The binder covers a surface of a B12-binding domain-containing protein made up of an exposed β-strand, neighbouring helices and the loops between them. The structures described here are computed, and every effect on binding is a computational estimate, not an experimental finding.

Target sequence: MSEGKSLEPGKNQSLFNERPIKILLAKPGIDGHDRGILVLAKAFRDAGMEVIYAGLLPTPEQVVDTAINEDVDVVALSLLNGAHMTVFKKVADLMKEKGVKDIAIVGGGTIPDADKPKLERMGISGNYGPGTQISVIIDHIRKRAEEVRKLKSAGQ

Starting binder, a 63-residue minibinder: PPSRIEPYILRIGDAIVIIDSDGDSHIYQPGKPPIIVMLPRRPGESNEEFKRRAEAYLRRRLQ

Structure prediction before any mutation:
């Protein structure tokens, strides 16, 4: 990315220097076991991210529409009930159908090891289980956000 | 997290927004599930500066 400010397209002061990572955190599942999702949300905010928590039981369509409308960098999906292959795939498919290439999808929850490569092939990274240190999750989100922001700055 | 704030309520269009003591916005709109928007404090930002920035953000988002 150019270091000069002459290339800014007239948006905020600078896309890389002062704009927080914007993340949509969603539990599009049914499971109440994830008491920690708000703990994650607050940790992401305290790490300097702008967080939108999608609340109770959003559909994949609602997740995707919110992510696009809010122009988030990352959608973080968490499910503990075993429905992740169907639900995460639907989110990824909807993003593809809408031509969205500049929003990363990060998965998490009770995800069998055998499912992780399948999710990765769908473009869903991370796929962290319960008990993963929050710093590991944050570092991964930062990496993915950096990747997709290069696409946003090129097209915005 | 920095200084706590006194919780308060905003009405923006048809939305009711409850700002909690952490400064997080709990947004209730008719016919939609509630969401929470959490904005990070900036270094050195006072509570009053944060409130103004958060309210401006909410008005842009909720019209």
């Amino acid at each position: 990315m150019s270091e000069g400010k002459s290339l800014e397209p007239g948006k905020n002061q600078s896309l890389f220097n002062e704009r927080p990572i914007k993340i949509l955190l969603a539990k599009p599942g049914i499971d109440g076991h994830d008491r920690g999702i708000l703990v994650l949300a607050k940790a992401f905010r305290d790490a300097g991210m702008e967080v939108i928590y999608a609340g109770l039981l959003p559909t994949p369509e609602q997740v995707v529409d919110t992510a696009i409308n809010e122009d988030v960098d990352v959608v973080a999906l968490s499910l503990l009930n075993g429905a992740h292959m169907t639900v995460f795939k639907k989110v990824a498919d909807l993003m593809k159908e809408k031509g969205v290439k500049d929003i990363a999808i990060v998965g998490g929850g009770t995800i069998p090891d055998a499912d992780k490569p399948k999710l990765e092939r769908m473009g869903i990274s991370g796929n962290y289980g319960p008990g993963t240190q929050i710093s590991v999750i944050i570092d991964h989100i930062r990496k993915r956000a950096e990747e997709v922001r290069k696409l946003k700055s090129a097209g915005q | 997290p920095p200084s706590r704030i006194e919780p308060y309520i905003l009405r923006i269009g048809d939305a009711i927004v409850i700002i909690d003591s952490d400064g997080d916005s709990h947004i209730y709109q008719p016919g939609k599930p509630p969401i929470i928007v959490m904005l990070p404090r900036r270094p050195g930002e006072s509570n009053e500066e944060f409130k103004r920035r958060a309210e401006a953000y909410l008005r842009r988002r909720l019209q």

The binder's fourth strand pairs with the target strand spanning V51 to A54. Binder M38 hydrogen-bonds to V51 through its backbone and nestles against target A41, K42 and R45, while binder L39 and P40 cover target G48 to E50.

## Tyrosine at 24

Next to the starting design, the mutant with D to Y at position 24 is predicted to bind far worse. Binder D24, on the third strand, forms a salt bridge with target R45. Tyrosine replaces that charge with a bulky ring, probably a poor exchange beside an arginine, and the complex can no longer be modelled reliably.

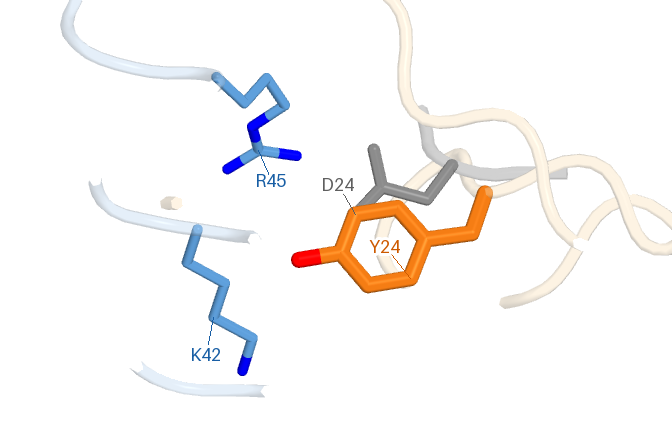
D to Y at position 24 near target K42 and R45, with the old side chain gray, the new one orange and target residues blue. The close-ups each come from a single predicted structure, whose polar contacts are dashed; some don't hold up in repeat predictions, and the text doesn't count them.

## Asparagine at 61

R to N at position 61 produces looser predicted binding. From the binder's helix, R61 lies along target E70 and pairs with its charge. The shorter asparagine only grazes E70, apparently lacking the reach.

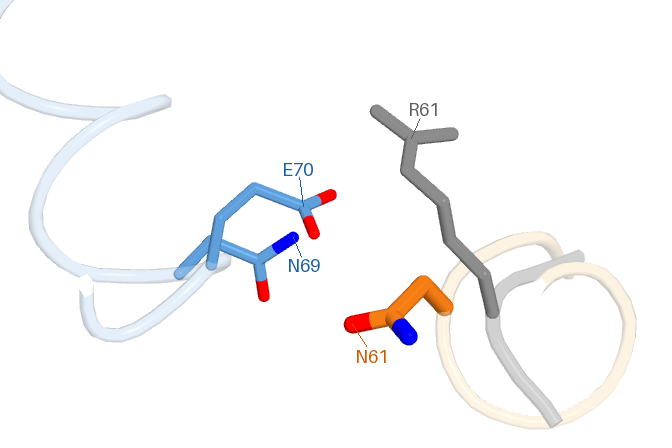
R to N at position 61, with target N69 and E70.

## Phenylalanine at 36

Once I to F at position 36 is made, the binder is expected to grip more loosely. Binder I36 rests against target Y53, and their backbones are hydrogen-bonded. The mutant's placement is uncertain, but a ring may suit this strand pairing less well than a compact, β-branched side chain.

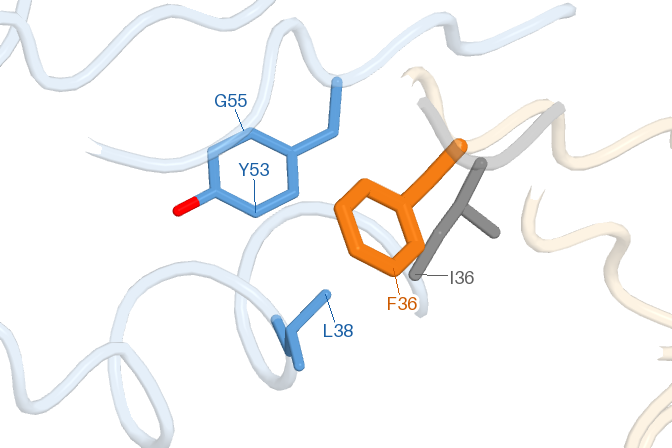
I to F at position 36, with target L38, Y53 and G55.

## Isoleucine at 57, tyrosine at 61

Together, Y to I at position 57 and R to Y at position 61 disfavor predicted binding. In the binder's helix, Y57 hydrogen-bonds to target K22 and E50, whereas isoleucine makes no lasting contact. Y61 gives up the salt bridge but lies against target K22, I52 and E70 and hydrogen-bonds to E50, which seemingly fails to compensate.

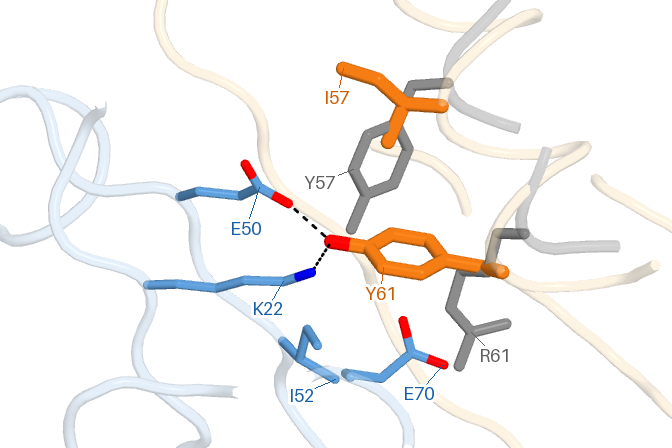
Y to I at position 57 and R to Y at position 61, with target K22, E50, I52 and E70.

## Methionine at 61

The mutant with R to M at position 61 is predicted to bind better and becomes the best design so far. Methionine still lies against target E70, without the salt bridge. Given the asparagine result, a long, flexible side chain seems to matter more here than charge.

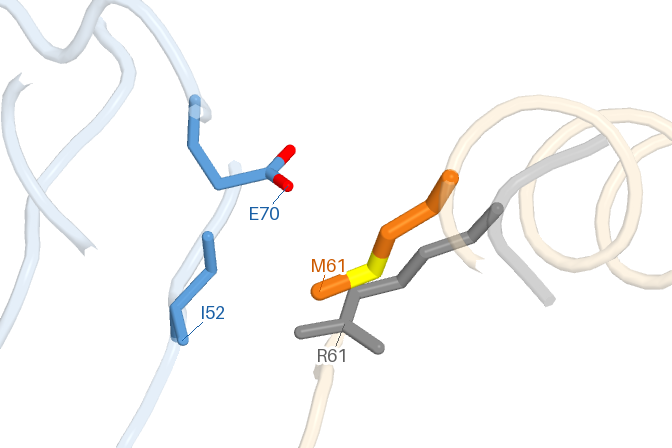
R to M at position 61, with target I52 and E70.

## Glutamates at 34 and 36

P to E at position 34 with I to E at position 36 produces far looser predicted binding, and no dependable binding arrangement. Binder P34, in a loop, only brushes target A54 and G55. Placing a charge where I36 meets target Y53 is plausibly costly, although the two effects cannot be separated.

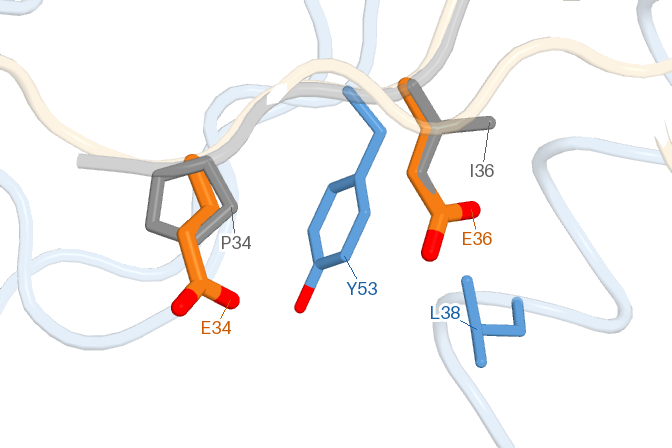
P to E at position 34 and I to E at position 36, with target L38 and Y53.

## Threonine at 34, histidine at 61

With P to T at position 34 and M to H at position 61, the modelled grip loosens. Unlike proline, T34 forms a backbone hydrogen bond with target G55, and H61 adds a hydrogen bond to target E70. However, binder I35 loses contact with target A54, so the new bonds may come at the expense of nonpolar fit.

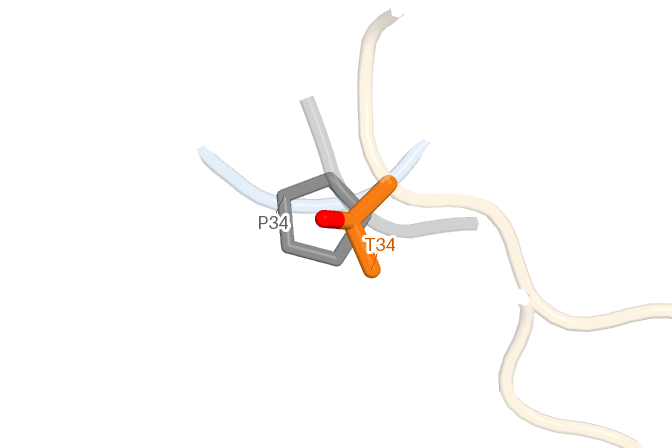
P to T at position 34, with no target residue near enough to draw.

## Glycine at 24, histidine at 57

Applied to the best design so far, D to G at position 24 and Y to H at position 57 disfavor predicted binding. Glycine cannot bridge to target R45, though binder D22 takes up that role. H57 hydrogen-bonds to target E50 but lacks tyrosine's bond to K22. Binder M38 and P40 also lose side-on contact with target V51 and E50, respectively, suggesting a wider disturbance.

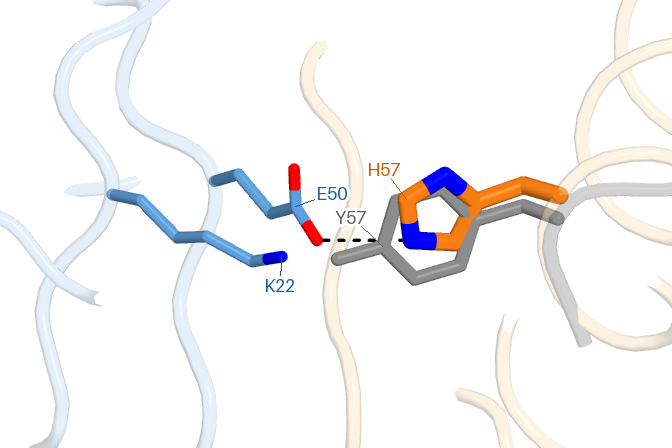
Y to H at position 57, with target K22 and E50.

## Glutamine at 34, asparagine at 61

The mutant with P to Q at position 34 and M to N at position 61 is predicted to bind worse. Q34 gains the backbone bond to target G55, but N61 only skims target K22 and E70. The earlier asparagine mutant points to position 61 as a likely cause.

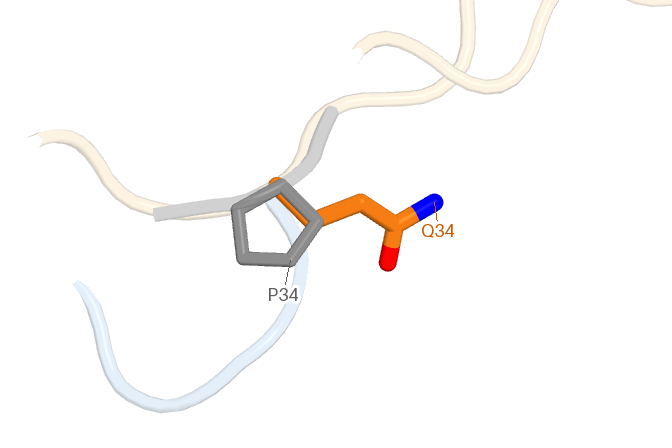
P to Q at position 34, with no target residue near enough to draw.

## Glutamate at 22

D to E at position 22 produces tighter predicted binding and is carried forward. From a binder loop, D22 forms a salt bridge with target K42, whereas E22 bridges both K42 and R45. Binder D24 also settles against R45. The extra methylene probably lets one carboxylate reach both positive charges.

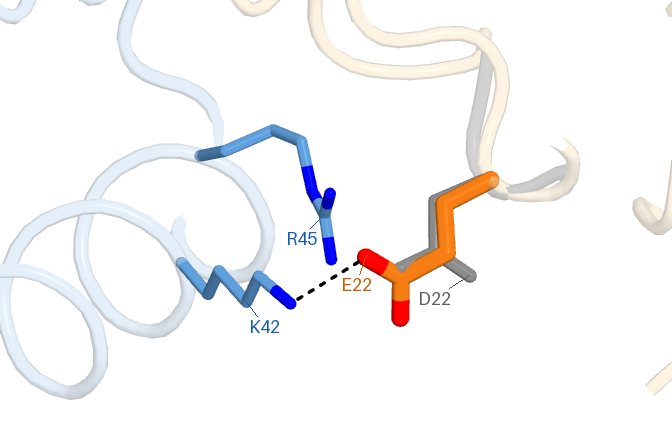
D to E at position 22, with target K42 and R45.

## Methionine at 24, isoleucine at 57

Once D to M at position 24 and Y to I at position 57 are made, the expected grip is far looser. M24 touches target K42, but the salt bridges from both D24 and E22 to target R45 disappear. I57 also forfeits the hydrogen bonds to target K22 and E50, so two polar anchors suffer at once.

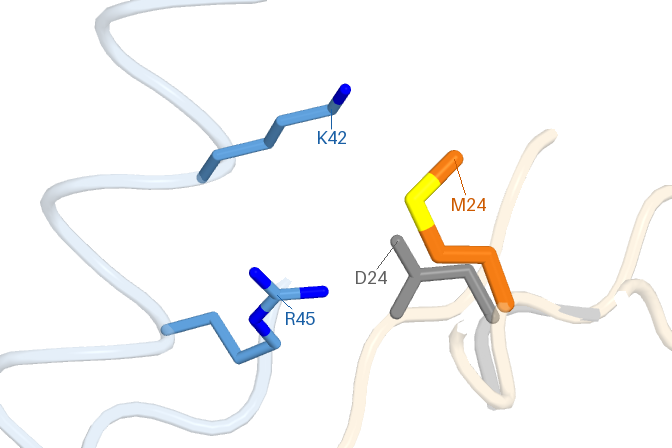
D to M at position 24, with target K42 and R45.

## Serine at 1, threonine at 9

P to S at position 1 with I to T at position 9 favors predicted binding, giving a new best design so far. Neither position, at the binder's N-terminus and on its first strand, consistently touches the target before or after. The contacts do not explain the gain, and neither mutation can be credited alone.

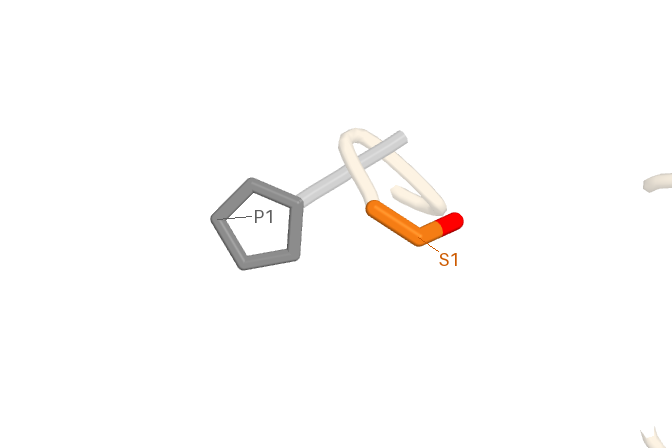
P to S at position 1, with no target residue near enough to draw.

## Valine at 35

The mutant with I to V at position 35 is predicted to bind about equally well and is not kept. On the binder's fourth strand, either residue rests against target A54, so isoleucine's extra carbon appears dispensable.

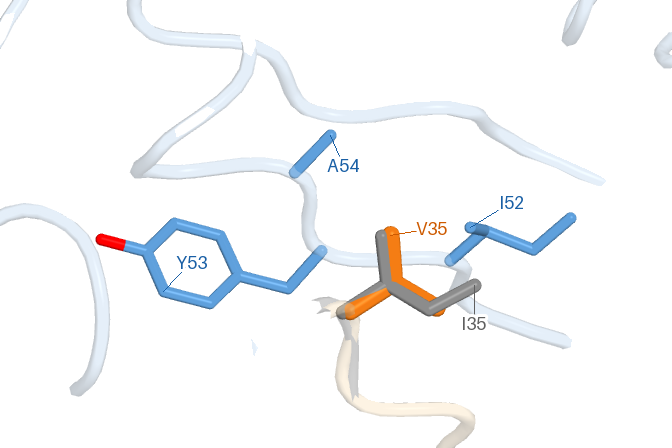
I to V at position 35, with target I52, Y53 and A54.

## Valine at 27

I to V at position 27 produces roughly equivalent predicted binding and is set aside. Neither residue engages the target from the binder's third strand. Binder I35 and Y57 gain contact with target I52 and E50, respectively, without evident benefit.

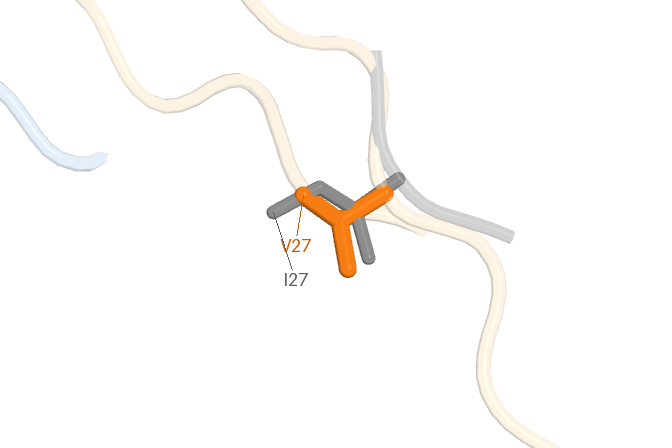
I to V at position 27, with no target residue near enough to draw.

## Histidine at 33

With P to H at position 33, the modelled grip is about as tight, and the proline stays. In a binder loop, P33 leans on target Q62. Histidine instead meets target A54, L57 and P58 and hydrogen-bonds to the L56 backbone, while binder I35 and Y57 gain the same contacts as in the previous mutant. More contacts need not improve a prediction.

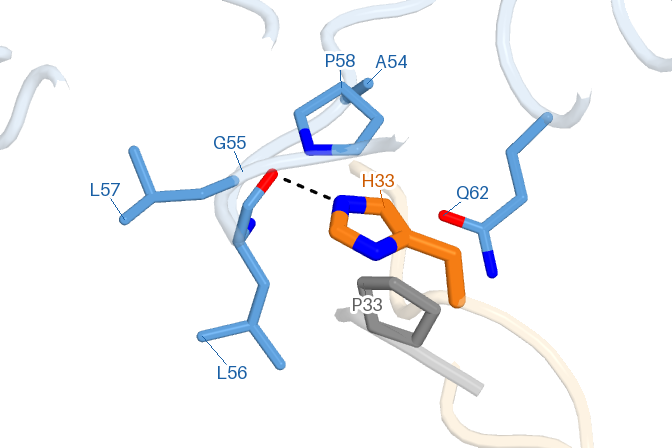
P to H at position 33, with target A54 to P58 and Q62.

## Glutamate at 21, valine at 35

S to E at position 21 with I to V at position 35 is about neutral for predicted binding and is not retained. Binder loop position 21 has no persistent target contact either way, so the added acid apparently finds no partner. V35 touches target I52 as well as A54.

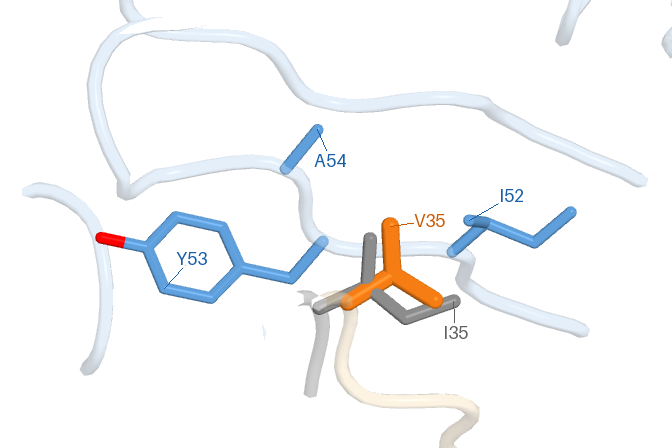
I to V at position 35, with target I52, Y53 and A54.

## Proline at 36

The mutant with I to P at position 36 is predicted to bind far worse and cannot be placed reliably on the target. Proline lacks a backbone NH and fits poorly in strands, so it probably disrupts the pairing that I36 makes with target Y53.

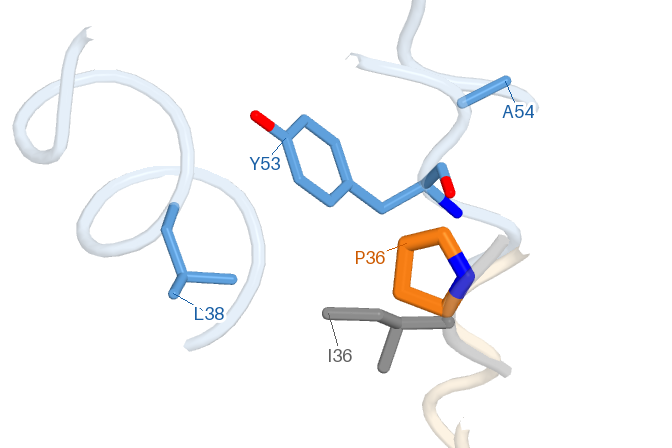
I to P at position 36, laid onto the earlier design's pose, with target L38, Y53 and A54.

## What the predictions favor

The best design overall carries binder S1, T9, E22 and M61. It has a confidently modelled interface and is predicted to bind far better than the starting design.

Final sequence: SPSRIEPYTLRIGDAIVIIDSEGDSHIYQPGKPPIIVMLPRRPGESNEEFKRRAEAYLRRMLQ

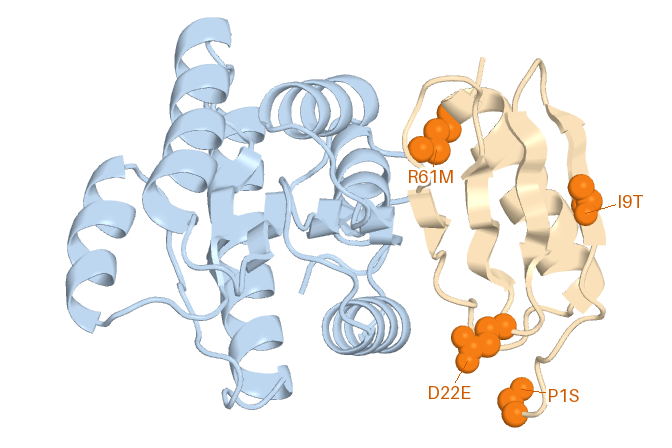
The final complex, with the target pale blue, the binder pale orange and side chains that differ from the start as orange spheres.

The predictions favor a paired strand at the centre of the interface, with isoleucine at binder position 36 against target Y53. M38, L39 and P40 extend this contact, though their alternatives are untested. Target K42 and R45 are best met by acids, glutamate at 22 and aspartate at 24. On the binder's helix, the favored residues are tyrosine at 57, hydrogen-bonding to target K22 and E50, and long, uncharged methionine at 61 beside target E70. Position 35 accepts isoleucine or valine, and position 33 proline or histidine.

The predictions argue against phenylalanine or proline at 36, loss of the acid at 24 and asparagine at 61. Glutamate at 36, histidine or tyrosine at 61 and replacements at 34 or 57 also warrant caution, although these appear only in double mutants.